Scientist: The target is bacterial large ribosomal subunit protein uL13: MKTFTATPETVTRDWFVVDADGKTLGRIATEIALRLRGKHKPEYTPHVDTGDYIIVINAEKVTVTGNKAQGKTYYSHSGFPGGIKQISFEKLQAHKPEMIIEKAVKGMLPKGPLGRAMFRKLKVYAGAEHNHAAQQPQVLDI

The starting nanobody, numbered sequentially along its chain, is: EVQLVESGGGVVQPGGSLRLSCVASRIDVGMSEMAWYRQTPGNQRDWLATIIGDDLTFYADSVKGRFTVSRDNAKNTVYLQMNSLRPEDTALYYCRDDYSEYWGQGTLVTVSS

Predicted starting complex, target first:
């Protein structure tokens, strides 16, 4: 009898769908990141990507926690001469709804090749439809 | 249980600067939505700033351009750099982990002539 140790070739990966409608950004990003990293799995190994594929739908409908304020400002832009572009959450959500979830999750993943592999398993869609039906993803209620 | 310990408060003159720290235990600040709030007597706690992941930050209108939230994952610590302080910034400042909903005990900031 041999002890099972995960390798890239032996890892099985499932597909899940997360509906972002009405969910808070930080809470769903945390849950997504945990599943992309695979830390919830018994075969978890720190140097092997054991995570699952996560599809996010309705990204345009995600909310943020805190007081409701029209003046909430996104400050992730790095370039500064003439100023960092200040944009409200609502305006950023209208232009790039997928980016907000992607950026939150990416910031919770390891840096380097392993983290990039984990991030590639995240598929974010602004609206209710995605194009991964062939993978028969399971609904993840978080 | 989650613990959040704020520090760095004190007395400063108007126009001055302070950096607040929030050291966390039993949570990973890099996997959480971390926020700063403040409270004056007789009022509700006011949200000031939030950091999610590496550099996704949000600010209330009252502090944008003056306050900066950041974190250091190696120290499991969140910071609030407060510049151009005004007397109305006088308050008890709290750190919160919005994922677990735990609050720190607060650190007092007094801005006075």
């Amino acid at each position: 009898m041999k002890t099972f140790t995960a390798t890239p070739e032996t890892v099985t990966r499932d597909w899940f769908v997360v509906d972002a409608d009405g969910k808070t950004l930080g809470r769903i990003a945390t849950e997504i990141a945990l599943r992309l990293r695979g830390k919830h799995k018994p075969e978890y190994t720190p140097h092997v990507d054991t995570g699952d594929y996560i599809i996010v739908i309705n990204a345009e409908k995600v909310t943020v926690t805190g007081n409701k304020a029209q003046g909430k400002t996104y400050y992730s832009h790095s370039g500064f001469p003439g100023g960092i572009k200040q944009i409200s959450f609502e305006k950023l959500q209208a232009h790039k709804p997928e980016m907000i979830i992607e950026k939150a999750v990416k910031g919770m993943l390891p840096k380097g090749p392993l983290g990039r592999a984990m991030f590639r398993k995240l598929k974010v869609y602004a609206g209710a439809e995605h194009n991964h039906a062939a993978q028969q993803p399971q609904v993840l209620d978080i | 249980e989650v613990q959040l310990v704020e520090s760095g408060g004190g007395v400063v003159q108007p126009g001055g600067s302070l950096r607040l720290s929030c050291v966390a235990s039993r949570i990973d600040v890099g996997m959480s939505e971390m926020a700063w709030y403040r409270q004056t007597p007789g009022n509700q706690r006011d949200w000031l700033a939030t950091i999610i992941g590496d550099d996704l930050t949000f600010y209330a209108d009252s502090v944008k351009g003056r306050f900066t939230v950041s974190r250091d994952n190696a120290k499991n610590t969140v910071y609030l750099q407060m510049n151009s302080l005004r007397p109305e910034d006088t308050a008890l400042y709290y750190c919160r982990d919005d994922y677990s909903e735990y609050w720190g005990q607060g650190t007092l900031v007094t801005v006075s002539s």

Colleague: Every structure and binding outcome here is computed rather than measured.

Scientist: The binder's Gly53, in CDR2, lightly brushes the target's Ala104, Gly107 and Met108. What does Gly53 to Leu do to binding?

Colleague: Predicted binding becomes much weaker, and the mutant has no reliable pose. Glycine probably lets the loop lie close to this target helix, leaving no room for leucine.

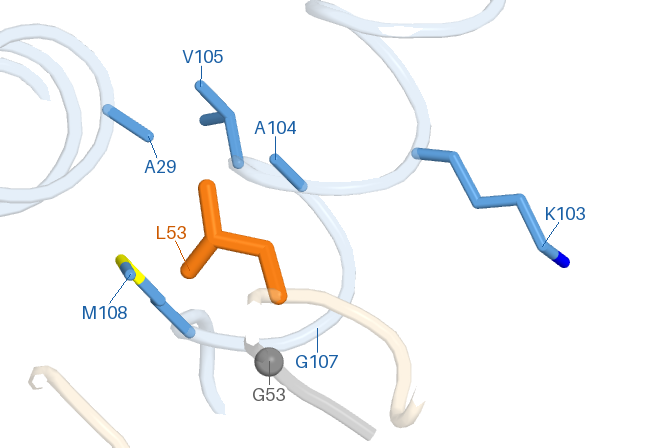
Gly53 to Leu, overlaid on the parent's pose near Ala104, Gly107 and Met108, with the old side chain gray, the new one orange and target residues blue. In every panel, a dashed line is a polar contact in that particular model; the text counts only contacts that most of the models share.

Scientist: The binder's Ile52 rests on the target's Leu25, Gly26 and Ala104, while its Asp98, in CDR3, hydrogen-bonds to the target's Arg27 and Thr65. Will Ile52 to Val with Asp98 to Glu bind worse?

Colleague: Yes, it is predicted to, and its placement is uncertain. Valine may underfill the hydrophobic patch, or the longer glutamate may overshoot Thr65; the pair doesn't separate them.

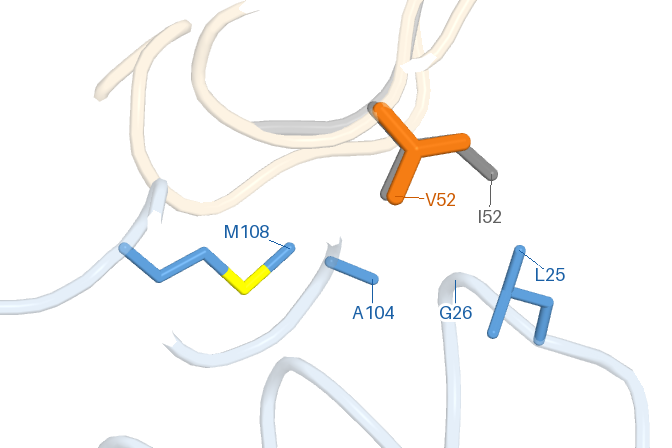
Ile52 to Val, with the target's Leu25, Gly26, Ala104 and Met108.

Scientist: The binder's Gly30, in CDR1, grazes the target's Gly107 and Met108. Which binds more strongly, Gly30 to Tyr or the parent sequence?

Colleague: Neither; they look equivalent in the predictions, so the parent sequence stays. Tyrosine hydrogen-bonds to the target's Arg37 and lies against Met108. There seems to be room for a ring, but the added contacts bring no clear gain.

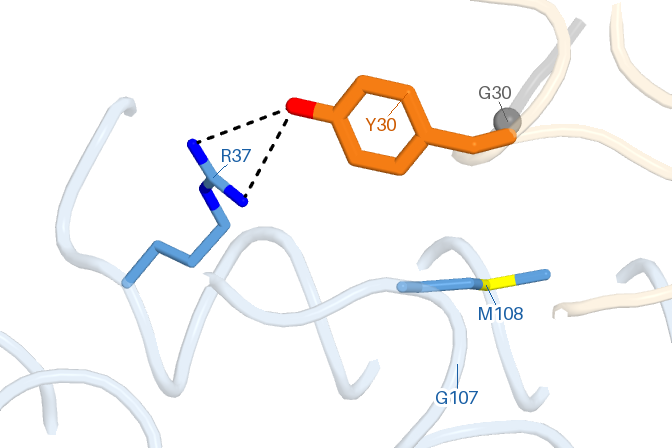
Gly30 to Tyr, with the target's Arg37, Gly107 and Met108.

Scientist: The binder's Glu33 sits against the target's Gly26 and Thr65, hydrogen-bonding to both. Would binding be better or worse after Glu33 to Lys?

Colleague: Far worse, by prediction, with no dependable pose. Lysine cannot accept a hydrogen bond from the Gly26 backbone, and its positive charge may be unwelcome near the target's Arg27.

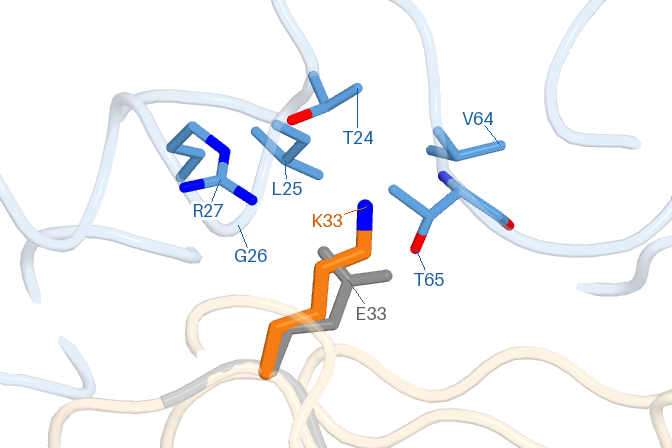
Glu33 to Lys, overlaid on the parent's pose near the target's Gly26, Arg27 and Thr65.

Scientist: The binder's Tyr99 lies on the target's Arg27 and Thr30, and hydrogen-bonds to Arg27 and Glu31. What follows from Tyr99 to Trp?

Colleague: Modelled binding weakens sharply, and no convincing complex emerges. Tryptophan lacks the hydroxyl, and its larger ring may not fit against this helix.

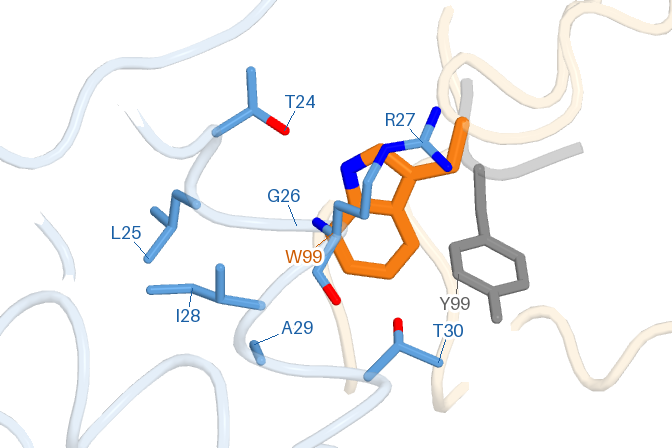
Tyr99 to Trp, overlaid on the parent's pose near the target's Arg27 and Thr30.

Scientist: The binder's Leu56 leans on the target's Ala104, and its Tyr59 skims the target's Lys72, Thr73 and Tyr75. Does Leu56 to Ala with Tyr59 to Ser bind worse?

Colleague: Yes, far worse in the model, without a trustworthy pose. Both edits remove nonpolar bulk from CDR2, and either could be responsible.

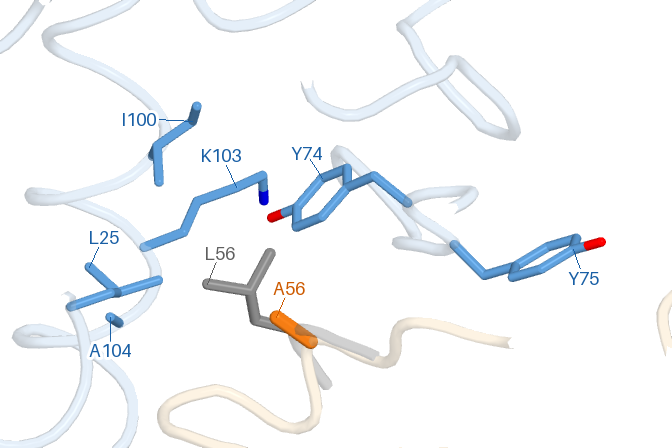
Leu56 to Ala, with the target's Tyr74, Ile100, Lys103 and Ala104.

Scientist: How does Leu56 to Ser alone, at that same contact with the target's Ala104, rank against the parent sequence?

Colleague: The parent sequence is predicted to bind much more strongly, and the mutant finds no settled position. This isolates position 56, where a small polar side chain probably leaves a hydrophobic patch uncovered.

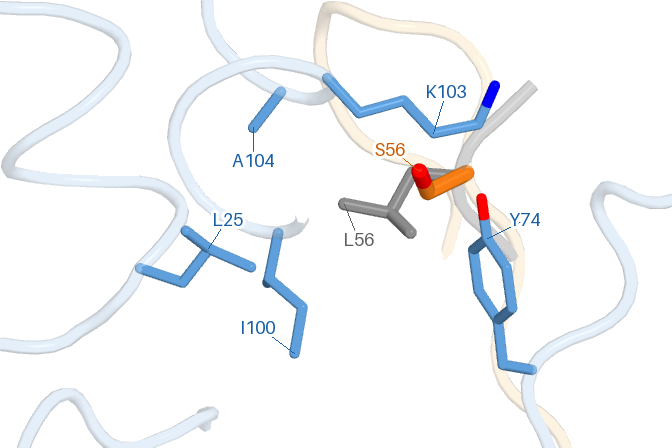
Leu56 to Ser, overlaid on the parent's pose near the target's Ile100, Lys103 and Ala104.

Scientist: And if the binder's Leu56 to Val changes that Ala104 contact, is binding better or worse?

Colleague: Better, the model predicts, so this becomes the parent sequence. Valine nestles among the target's Tyr74, Ile100, Lys103 and Ala104. The binder's Lys64 gains a hydrogen bond to the target's Thr73, though its Ile52 leaves Ala104. A compact, branched hydrophobe seems to seat better than leucine while covering more than serine.

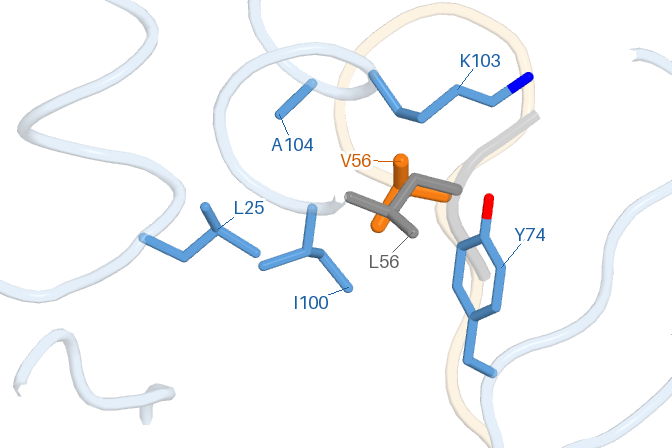
Leu56 to Val, with the target's Tyr74, Ile100, Lys103 and Ala104.

Scientist: The binder's Glu33 now touches the target's Gly26 and hydrogen-bonds to Thr65. What consequence does Glu33 to Gln have?

Colleague: Predicted binding becomes stronger, and the edit is kept. Glutamine trades the Thr65 bond for one to the Gly26 backbone. Other contacts shift too, with the binder's Asp46 and Asp55 bonding to the target's Gln70 and Ser78, respectively. The amide keeps glutamate's reach and, unlike lysine, can accept a hydrogen bond, probably at less cost than burying a charge.

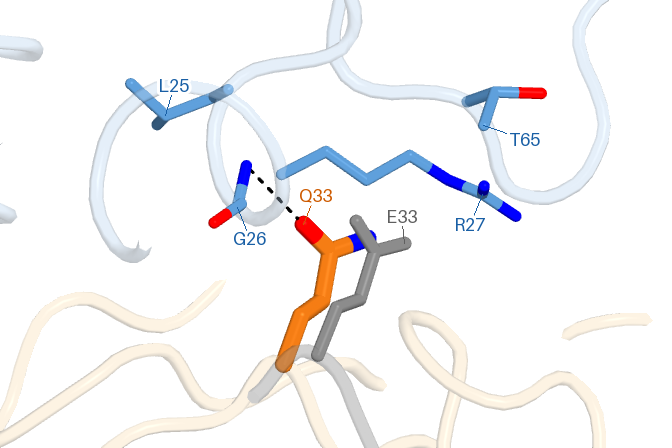
Glu33 to Gln, with the target's Leu25, Gly26, Arg27 and Thr65.

Scientist: Take the binder's Asp55, with that hydrogen bond to the target's Ser78. Is Asp55 to Leu going to bind worse?

Colleague: No, about equally in the predictions, and it isn't adopted. Leucine lies instead along the target's Lys103, Lys106 and Gly107. Hydrogen bonds to Gly107 appear from other binder residues while those to the target's Gln70 and Lys72 disappear, so gains and losses may cancel.

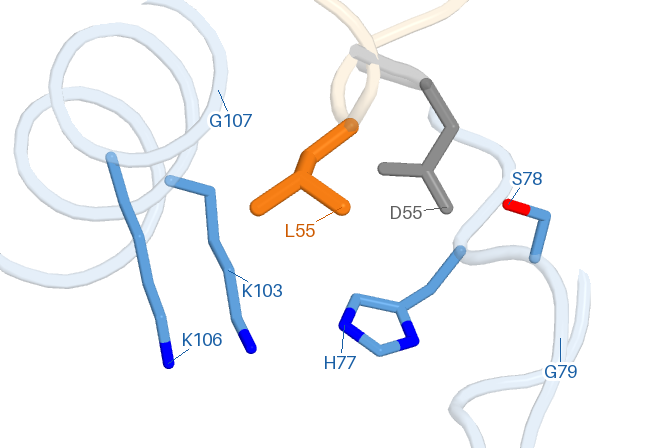
Asp55 to Leu, with the target's Ser78, Lys103, Lys106 and Gly107.

Scientist: Starting again from Asp55 bonded to the target's Ser78, which is stronger, Asp55 to Pro or the parent sequence?

Colleague: The parent sequence, by a wide predicted margin. Proline only grazes the target's Ser76 and His77, and the binder's Asp54 loses its salt bridge to the target's Lys111. Since leucine is tolerated, proline's constraint on the backbone is a likelier cause than the missing charge.

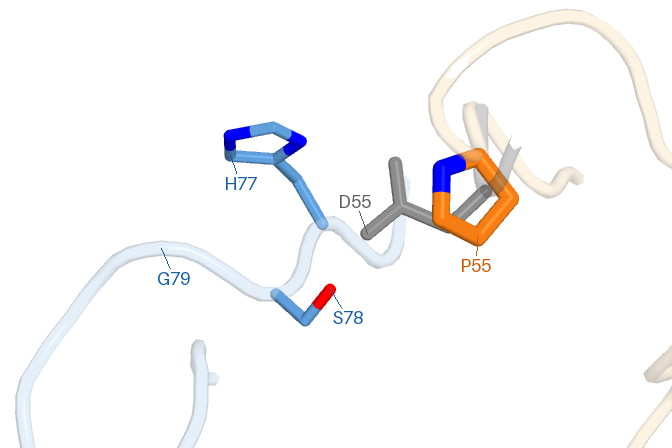
Asp55 to Pro, with the target's His77, Ser78 and Gly79.

Scientist: The binder's Ile52 covers the target's Leu25 and Gly26, and its Tyr99 rests on the target's Arg27 and bonds to Glu31. Better or worse after Ile52 to Leu with Tyr99 to Leu?

Colleague: Much worse, apparently, with no credible predicted pose. The branch moves at 52 and the polar group vanishes at 99, and either might spoil the fit.

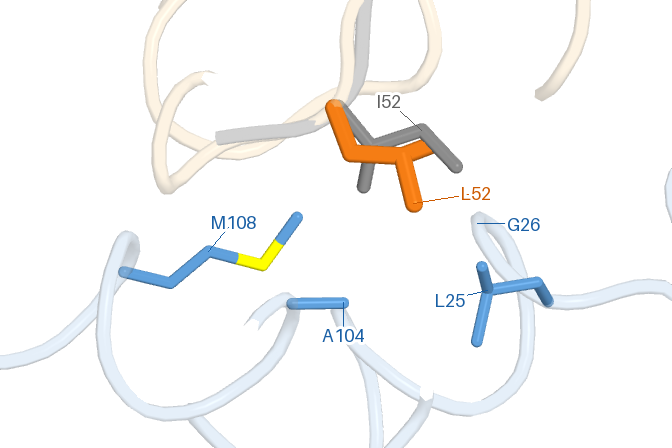
Ile52 to Leu, overlaid on the parent's pose near the target's Leu25, Gly26 and Ala104.

Scientist: The binder's Ser32 makes only glancing contact with the target's Thr30 and Met108. What is the effect of Ser32 to Pro?

Colleague: Computed binding becomes far weaker, and the pose is unresolved. Such light contacts don't explain it. Proline may distort CDR1 between the binder's Met31 and Gln33, which both meet the target.

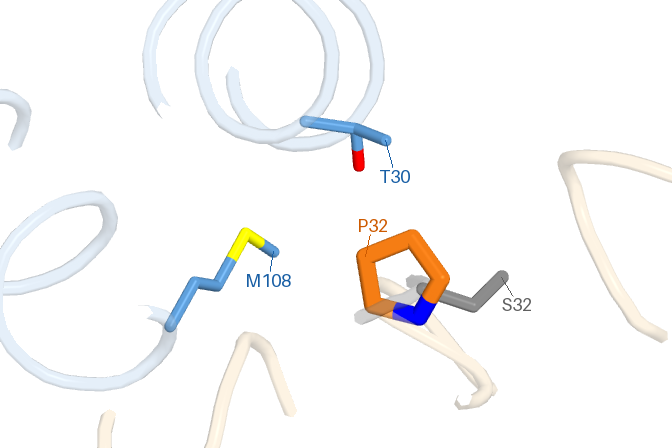
Ser32 to Pro, overlaid on the parent's pose near the target's Thr30 and Met108.

Scientist: The binder's Asp54 touches the target's Gly107 and forms a salt bridge with Lys111, and its Tyr99 still meets the target's Arg27 and Glu31. Will Asp54 to Arg with Tyr99 to Asn bind worse?

Colleague: No, it is predicted to bind better, and both edits enter the parent sequence. Arg54 makes a backbone-to-backbone hydrogen bond with Gly107 and lies against Lys111 despite their like charges. Asn99 only brushes the target's Gly26 and Arg27. Neither edit can take the credit alone, but the salt bridge and aromatic ring appear dispensable in this combination.

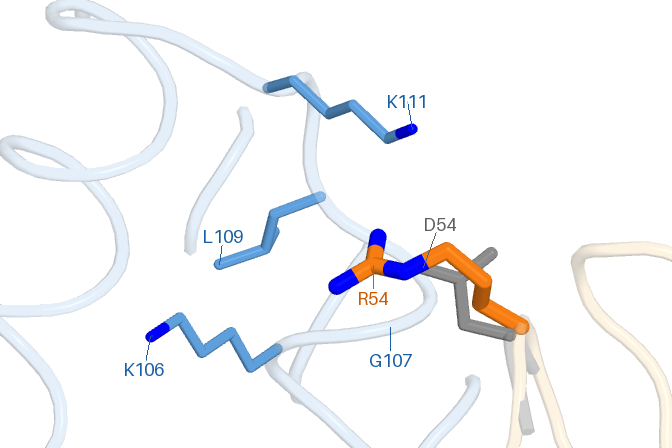
Asp54 to Arg, with the target's Lys106, Gly107, Leu109 and Lys111.

Scientist: The binder's Asp98 now rests against the target's Thr65. How does Asp98 to Asn compare with the parent sequence?

Colleague: The parent sequence is expected to bind far more strongly, and the mutant cannot be placed reliably. The shapes are similar, so the charge may matter, perhaps for holding CDR3 or complementing the target's nearby Arg27. The Thr65 contact alone doesn't explain it.

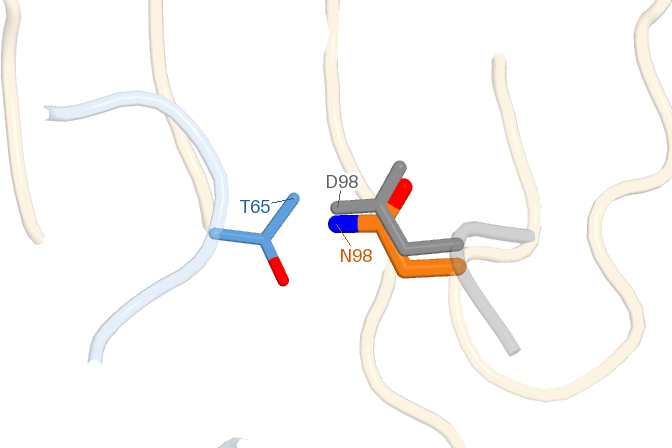
Asp98 to Asn, overlaid on the parent's pose beside the target's Thr65.

Scientist: The binder's Gln33 bonds to the target's Gly26 backbone, and its Arg54 meets the target's Gly107 and Lys111. Would Gln33 to Phe with Arg54 to Glu bind better or worse?

Colleague: Far worse, according to the model, which offers no secure pose. Phenylalanine's side chain cannot make that hydrogen bond, which fits the earlier results at 33, but Glu54 may contribute too.

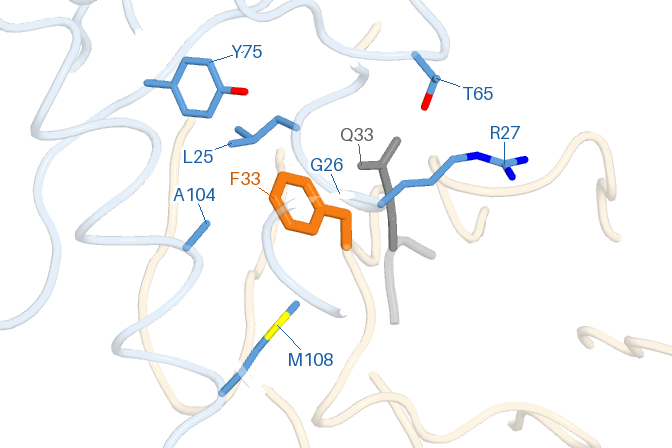
Gln33 to Phe, with the target's Leu25, Gly26, Arg27 and Thr65.

Scientist: The binder's Val29 has no lasting target contact, and its Asp55 bonds to the target's Ser78. What does Val29 to Ser with Asp55 to Tyr do?

Colleague: Predicted binding becomes stronger, and both edits are kept. Tyr55 lies on the target's Lys106 and Gly107, while Ser29 makes no steady contact. The binder's Ile52 and Val56 gain packing on the target's Ala104 and Ile100, respectively, and its Arg54 bonds to the target's Leu109 backbone. The ring may cover this surface better than leucine, though Ser29 could help indirectly.

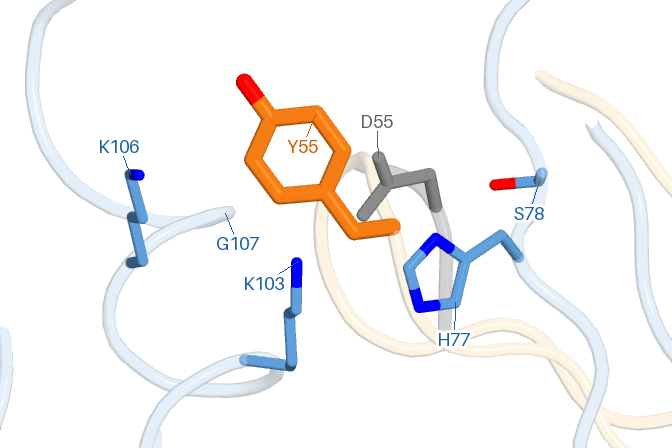
Asp55 to Tyr, with the target's Ser78, Lys103, Lys106 and Gly107.

Scientist: Which design is best overall?

Colleague: That last mutant, carrying Ser29, Gln33, Arg54, Tyr55, Val56 and Asn99. Its interface is confidently modelled, and it is predicted to bind far better than the start: EVQLVESGGGVVQPGGSLRLSCVASRIDSGMSQMAWYRQTPGNQRDWLATIIGRYVTFYADSVKGRFTVSRDNAKNTVYLQMNSLRPEDTALYYCRDDNSEYWGQGTLVTVSS

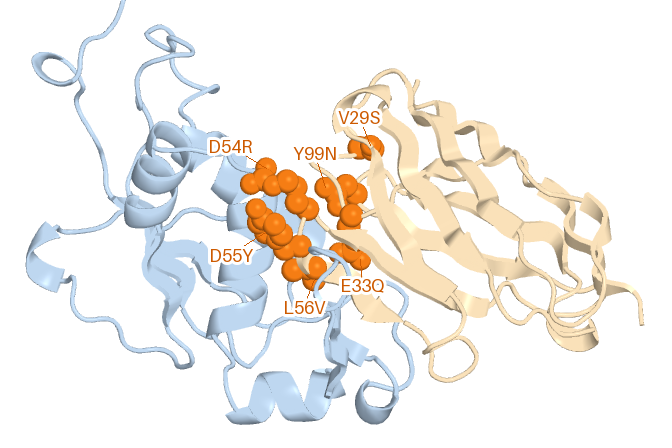
The whole final complex, with the target pale blue, the binder pale orange and side chains that differ from the start as orange spheres.

Scientist: So what does this target want from a binder?

Colleague: The predictions favor a hydrophobic centre built on CDR2. The binder's Ile52, Val56 and Phe58 together cover the target's Leu25, Tyr75, Phe89, Ile100 and Ala104, with a compact branched side chain preferred at 56. Beside them, the binder's Arg54 and Tyr55 follow the target's surface from Lys106 to Lys111, although each arrived with another edit.

In CDR1, the binder's Met31 lies on the target's Leu34 and Met108, and position 33 does best with a neutral amide bonding to the target's Gly26 backbone. In CDR3, the predictions favor keeping Asp98 by the target's Arg27 and Thr65, and a small polar asparagine is accommodated at 99. The binder's Glu101, never edited, forms a salt bridge with Arg27.

They disfavor, in the binder, leucine in place of Gly53, tryptophan at 99, lysine at 33, serine at 56, asparagine at 98, and proline at 32 or 55.